Designing a minibinder against FliS

The surface this binder covers is mostly helical, with exposed leucines and phenylalanines lying among charged side chains and a histidine near one end. It belongs to the flagellar secretion chaperone FliS from Candidatus Caldatribacterium. All structures and binding effects here are computed by a model rather than measured.

The target sequence: MNAYGAMLVRNYQENSVNTASPVRLVVLLYQGAIRALRLAGCYFQDGDSVKAHSEVLQAEKIVLELIGALNFKEGGEIARNLFQLYQFILKQCALVEAESARELIPSLVRILEGLKEAWQEIEKNGPKITGSV

The starting 70-residue binder: MEELKKELKEMGFSDEAIEALFEVGDEVGAEFVEQARRFRRAGVDVENIEIILLLRAIRYKKYFELKKKQ

The binder meets FliS mainly through its third and fourth helices. Each mutant is made from the running best and compared with it. Substituted residues always belong to the binder, and the partners they touch belong to the target.

Phe39, in the third helix, rests against the target's Leu64, Ile67 and Gly68. Would Phe39Leu be worth keeping for binding? Prediction: yes, binding improves. Leucine retains Leu64 and Ile67 while giving up Gly68, so a smaller hydrophobic group may simply fit more comfortably. This becomes the running best.

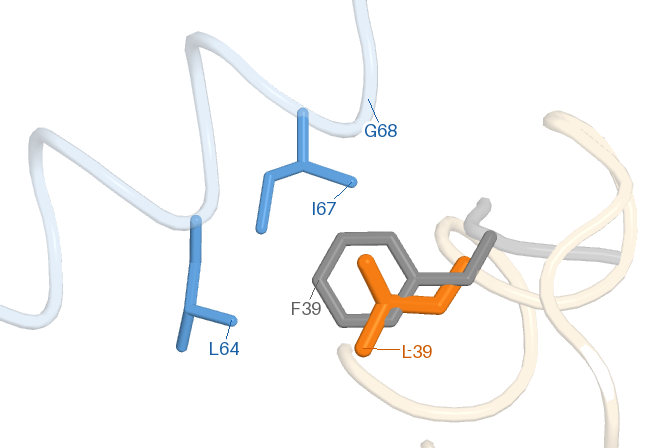
Phe39Leu, with the old side chain gray, the new one orange, and the target's Leu64, Ile67 and Gly68 blue. Dashes in these pictures mark polar contacts in a single prediction; the discussion ignores those that don't recur across predictions.

Arg59, in the fourth helix, lies against His53, Val56 and Leu57, and hydrogen-bonds to His53 and the backbone of Cys93, Ala94 and Val96. Does Arg59Gly weaken or strengthen the association? Prediction: it weakens it greatly. The model finds no reliable placement for the binder, probably because glycine offers none of those side-chain interactions.

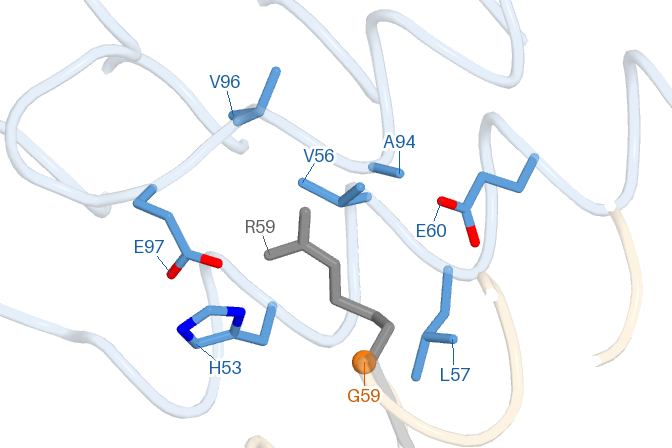
Arg59Gly on the earlier pose, near the target's His53, Val56 and Leu57.

On the same helix, Tyr60 touches Leu57, while Tyr63 covers Val50, Ser54 and Leu57. Is Tyr60Leu/Tyr63Leu harmful or helpful? Prediction: very harmful, apparently. The binding arrangement becomes uncertain. Leucines may be poor substitutes for broad rings here, though this pair cannot separate the two effects.

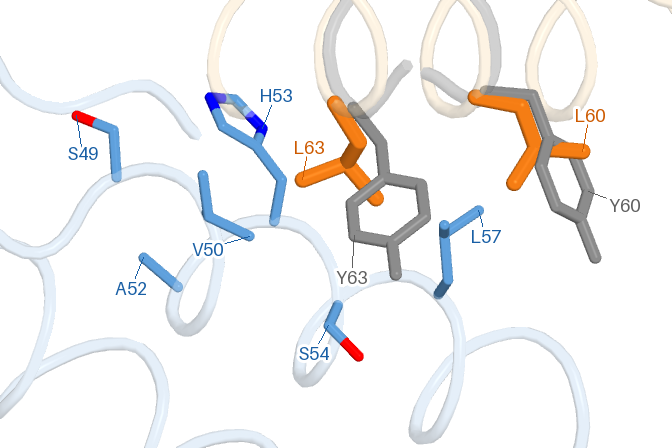
Tyr60Leu/Tyr63Leu on the earlier pose, near the target's Val50, Ser54 and Leu57.

Arg38, in the third helix, only grazes Glu65 in the running best. Would Arg38Tyr bind less well? Prediction: no, about as well. Tyrosine lies against Glu65 and Gly68 and hydrogen-bonds to the Glu65 backbone, perhaps just offsetting the lost charge attraction. Arg38 stays.

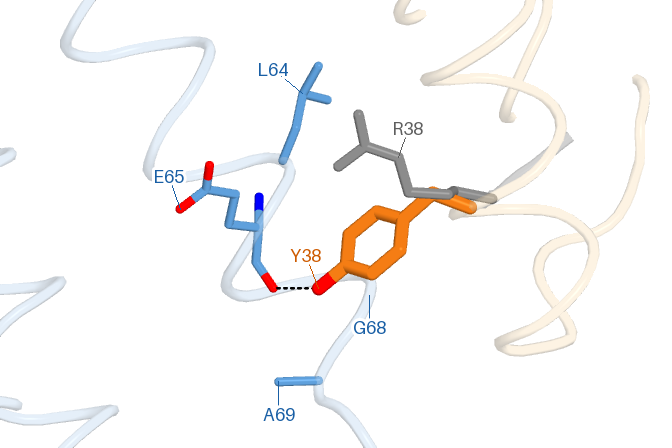
Arg38Tyr beside the target's Glu65 and Gly68.

Lys62, in the fourth helix, touches His53 and forms a salt bridge with Glu97. How does binding shift, if at all, with Lys62Met? Prediction: sharply downward. No trustworthy complex emerges. Methionine is similarly long but uncharged, which suggests that the salt bridge matters.

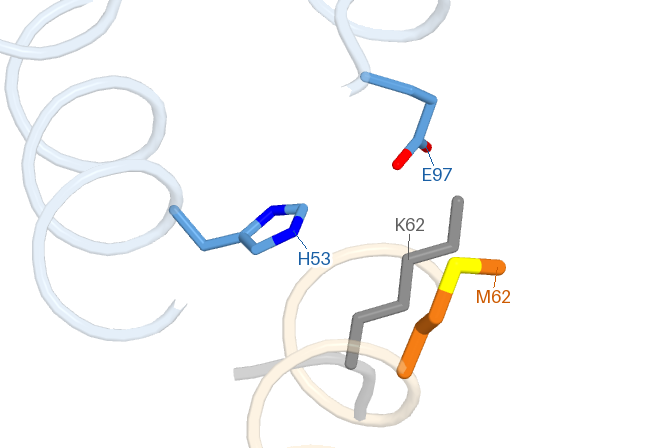
Lys62Met on the earlier pose, near the target's His53 and Glu97.

Arg56, also in the fourth helix, pairs with Glu60, touches Leu64 and hydrogen-bonds to the Leu57 backbone. Would Arg56Phe be worth adopting? Prediction: not especially, as binding barely changes. The ring nestles among Leu57, Glu60, Lys61, Leu64 and Leu90, and this packing may compensate for the lost polar bonds. Arg56 stays.

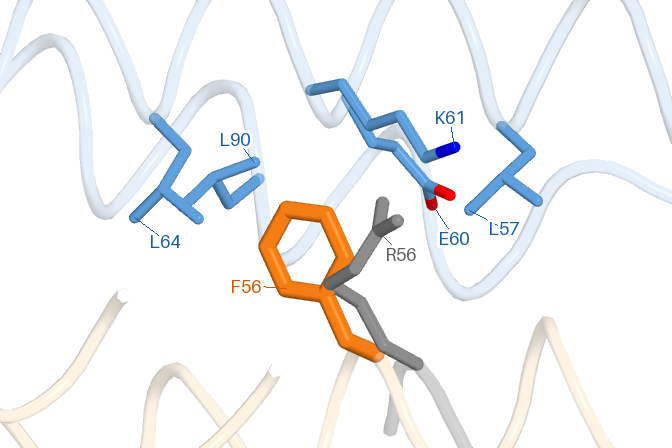
Arg56Phe among the target's Leu57, Glu60, Lys61, Leu64 and Leu90.

Tyr60 has just Leu57 as a partner. Does Tyr60Phe weaken or strengthen the association? Prediction: it weakens it severely. The model can no longer place the binder with confidence. Only a hydroxyl is removed, and it has no identified hydrogen bond to the target, so the contacts do not explain this.

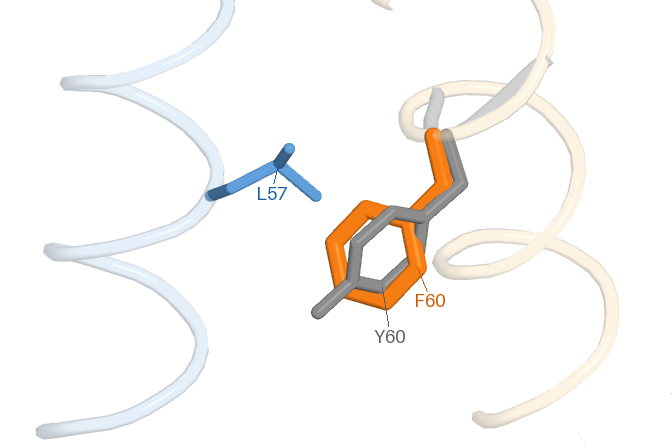
Tyr60Phe on the earlier pose, beside the target's Leu57.

Ala42, in the third helix, sits against Gly68, and Lys62 contacts His53 and Glu97. Is Ala42Arg/Lys62Arg harmful or helpful? Prediction: harmful, apparently. Arg62 preserves the salt bridge and Arg42 adds hydrogen bonds to the backbone of Gly68 and Leu70, but the binder's Leu39 loses Leu64 and its Asn48 loses a hydrogen bond to Gln87. The extra bulk may shift the binder, though either substitution could be responsible.

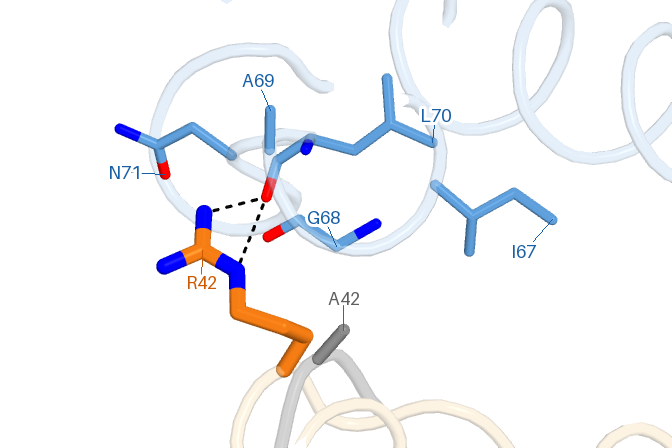
Ala42Arg beside the target's Gly68 and Leu70.

Arg59 links His53 to the target backbone around Ala94, and Leu66, farther along the fourth helix, touches Ser49 and His53. Would Arg59Tyr/Leu66Trp bind less well than the running best? Prediction: yes, far less well. The binder has no dependable position. Tyrosine probably cannot reproduce arginine's hydrogen bonds, and tryptophan's own effect is unknown.

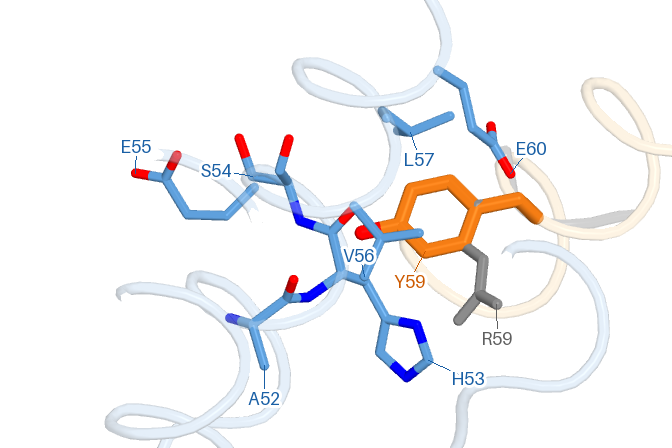
Arg59Tyr on the earlier pose, near the target's His53, Val56, Leu57 and Glu60.

Tyr63 spans Val50, Ser54 and Leu57. How does binding shift, if at all, with Tyr63Ile? Prediction: steeply downward. Isoleucine touches His53 and Leu57 but misses Val50 and Ser54, and the binder's Gln70 also loses Val50. A short, branched side chain seems unable to cover this patch as the ring does.

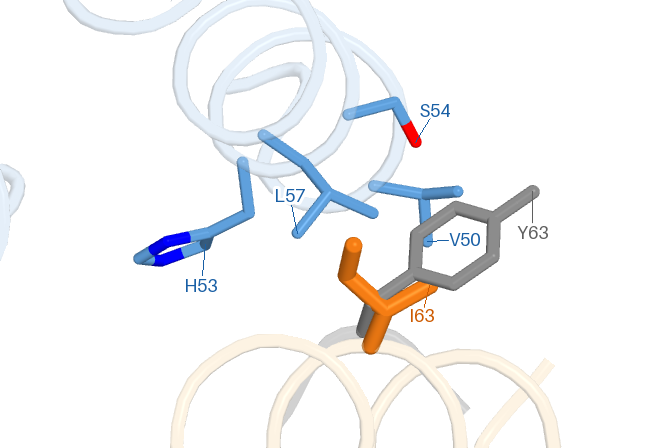
Tyr63Ile facing the target's Val50, His53, Ser54 and Leu57.

Gln35, in the third helix, leans on Leu64. Would Gln35Phe be worth keeping? Prediction: yes, binding improves. Phenylalanine contacts both Leu64 and Lys61, and a nonpolar ring plausibly suits the leucine and the lysine's hydrocarbon stem better than an amide does. It joins Leu39 in the running best.

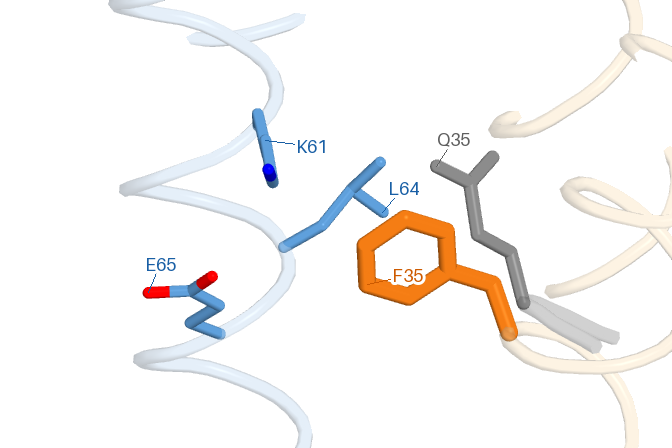
Gln35Phe beside the target's Lys61, Leu64 and Glu65.

Early in the fourth helix, Asn48 touches Phe83 and hydrogen-bonds to Gln87, while Ile52 contacts Leu64, Phe83 and Leu90. Does Asn48Glu/Ile52Leu weaken or strengthen the association? Prediction: it strengthens it. Glu48 stays against Phe83 and trades the hydrogen bond for a salt bridge with Arg80, while Leu52 settles against Gln87 and Leu90. The charge pair, the repacking or both could account for the gain. Both substitutions enter the running best.

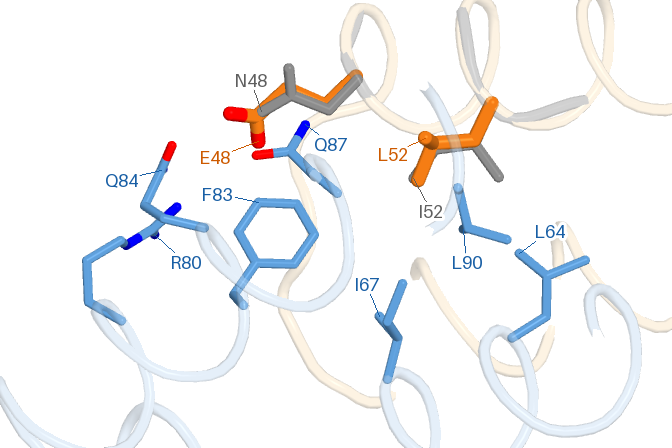
Asn48Glu/Ile52Leu near the target's Arg80, Phe83, Gln87 and Leu90.

Gly43, in a loop, brushes Phe72, and Tyr63 now covers Val50, His53, Ser54 and Leu57. Is Gly43Tyr/Tyr63Glu harmful or helpful? Prediction: very harmful, apparently. The model settles on no convincing complex. Glutamate would put a charge against nonpolar side chains, and losing glycine might strain the loop, but neither effect is isolated.

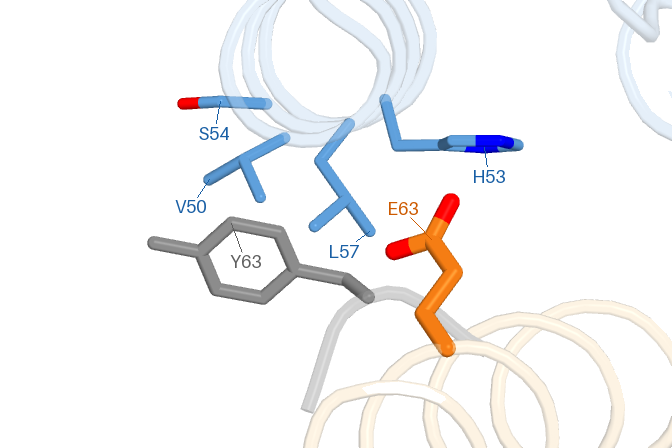
Tyr63Glu on the earlier pose, facing the target's Val50, His53, Ser54 and Leu57.

Leu53, in the fourth helix, makes only glancing contact with Leu64. Would Leu53Gly bind less well than the running best? Prediction: yes, much less well. Glycine has no persistent partner, the binder's Leu52 moves from Gln87 and Leu90 to Leu64, and its Ala42 loses Gly68. Leucine may support the binder's own fold, whereas glycine tends to destabilize helices.

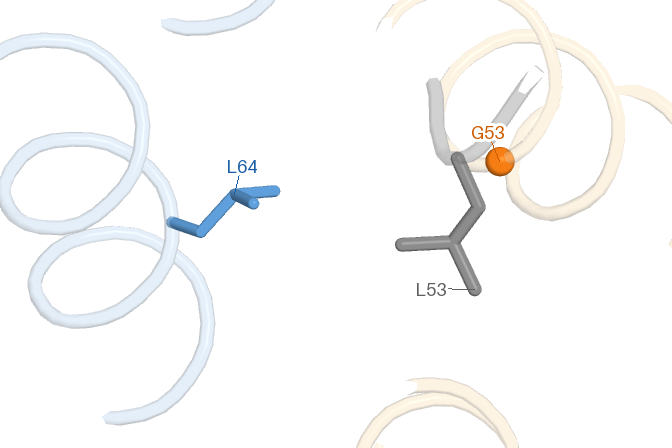
Leu53Gly near the target's Leu64.

Arg59 now adds contact with Glu60 and a salt bridge with Glu97 to its network, and Tyr63 covers the stretch from Val50 to Leu57. How does binding shift, if at all, with Arg59Tyr/Tyr63Trp? Prediction: far downward. The binder's placement is unresolved. Losing arginine could be enough, so this says little about tryptophan alone.

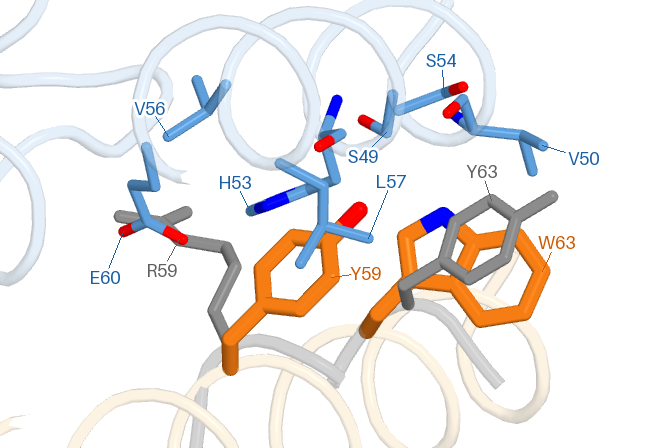
Arg59Tyr/Tyr63Trp on the earlier pose, near the target's Val50, His53, Leu57 and Glu60.

Leu39 touches Ile67, while Arg56 contacts Leu57 and Lys61 and pairs with Glu60. Would Leu39Ile/Arg56Tyr be worth adopting? Prediction: no, binding declines sharply. Ile39 keeps Ile67, and Tyr56 lies against Leu57, Lys61 and Leu64 without arginine's polar bonds. Phenylalanine lost those bonds harmlessly in an earlier design, so their absence is an incomplete explanation, and isoleucine may contribute.

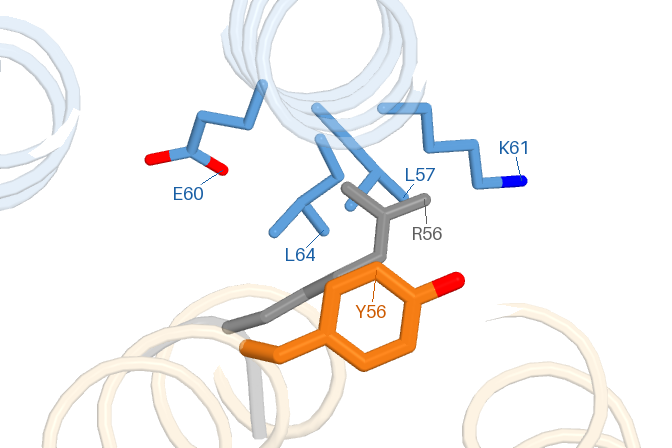
Arg56Tyr among the target's Leu57, Glu60, Lys61 and Leu64.

Tyr63 lies across Val50, His53, Ser54 and Leu57. Does Tyr63Gln weaken or strengthen the association? Prediction: it weakens it greatly. Glutamine keeps all but Ser54 and even hydrogen-bonds to the Val50 backbone. As with isoleucine, touching some of the same residues seems no replacement for a broad aromatic face.

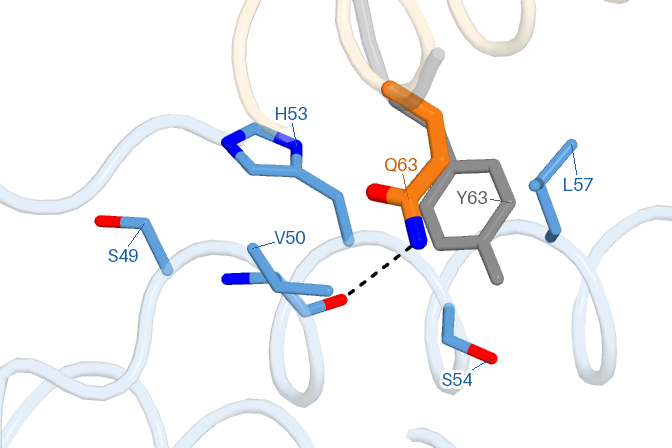
Tyr63Gln facing the target's Val50, His53, Ser54 and Leu57.

Leu39 rests on Ile67, and Tyr63 on the patch around Val50. Is Leu39Lys/Tyr63Ile harmful or helpful? Prediction: very harmful, apparently. No credible binding arrangement appears. Tyr63Ile was already costly alone, and lysine's charge beside Ile67 may or may not add to the damage.

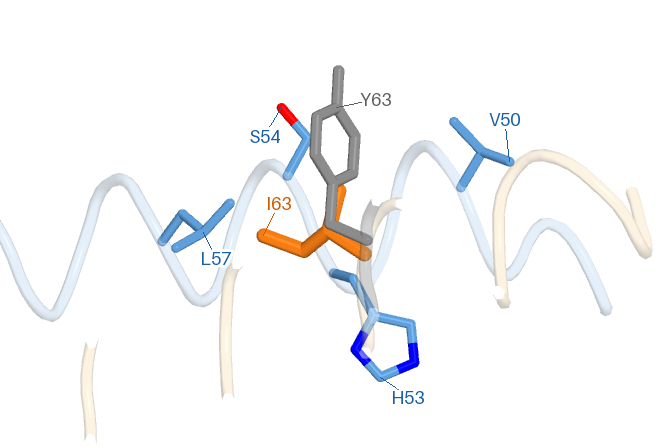
Tyr63Ile on the earlier pose, near the target's Val50, His53, Ser54 and Leu57.

Arg59 bonds to His53, Glu97 and the backbone of Cys93, Ala94 and Val96. Would Arg59Met bind less well than the running best? Prediction: yes, far less well. Methionine fits against Val56, Leu57, Glu60, Cys93 and Glu97 but makes no hydrogen bonds or salt bridge. Together with the glycine result, this suggests the site needs arginine's charged tip as well as its length.

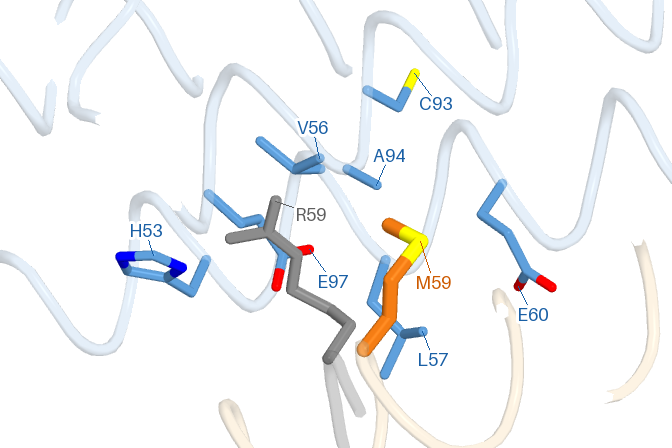
Arg59Met among the target's His53, Val56, Leu57, Glu60, Cys93 and Glu97.

The best design overall carries Gln35Phe/Phe39Leu/Asn48Glu/Ile52Leu. It is predicted to bind far better than the starting binder, with a confidently modelled interface.

Its sequence: MEELKKELKEMGFSDEAIEALFEVGDEVGAEFVEFARRLRRAGVDVEEIEILLLLRAIRYKKYFELKKKQ

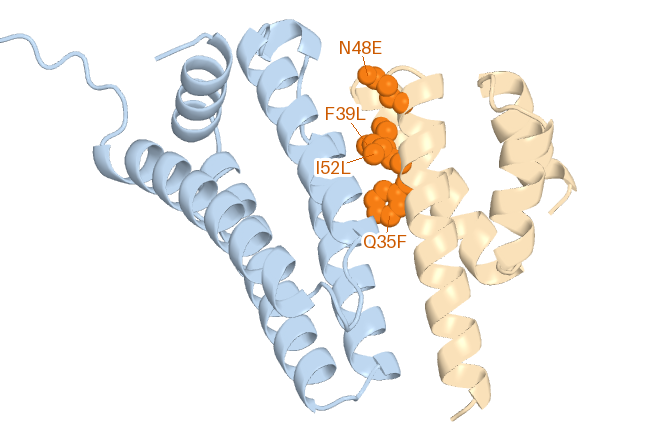
The final complex, with the target pale blue, the binder pale orange and the substituted side chains as orange spheres.

The predictions favor a binder anchored by its fourth helix. They call for arginine at 59, bonding to the target's His53, Glu97 and nearby backbone, and a positive charge at 62, also facing Glu97. They favor tyrosine at 63 to cover the target from Val50 to Leu57, and tyrosine at 60, although the reason is unclear. Position 56 appears more flexible, accepting arginine or phenylalanine.

Along the rest of the interface, the predictions favor phenylalanine at 35 against the target's Lys61 and Leu64, and leucine at 39 against Ile67. They also favor the combination of glutamate at 48, facing Arg80, and leucine at 52, against Gln87 and Leu90. They argue against neutralizing 59 or 62, replacing either tyrosine, or putting glycine at 53, and they show no benefit from adding contacts for their own sake.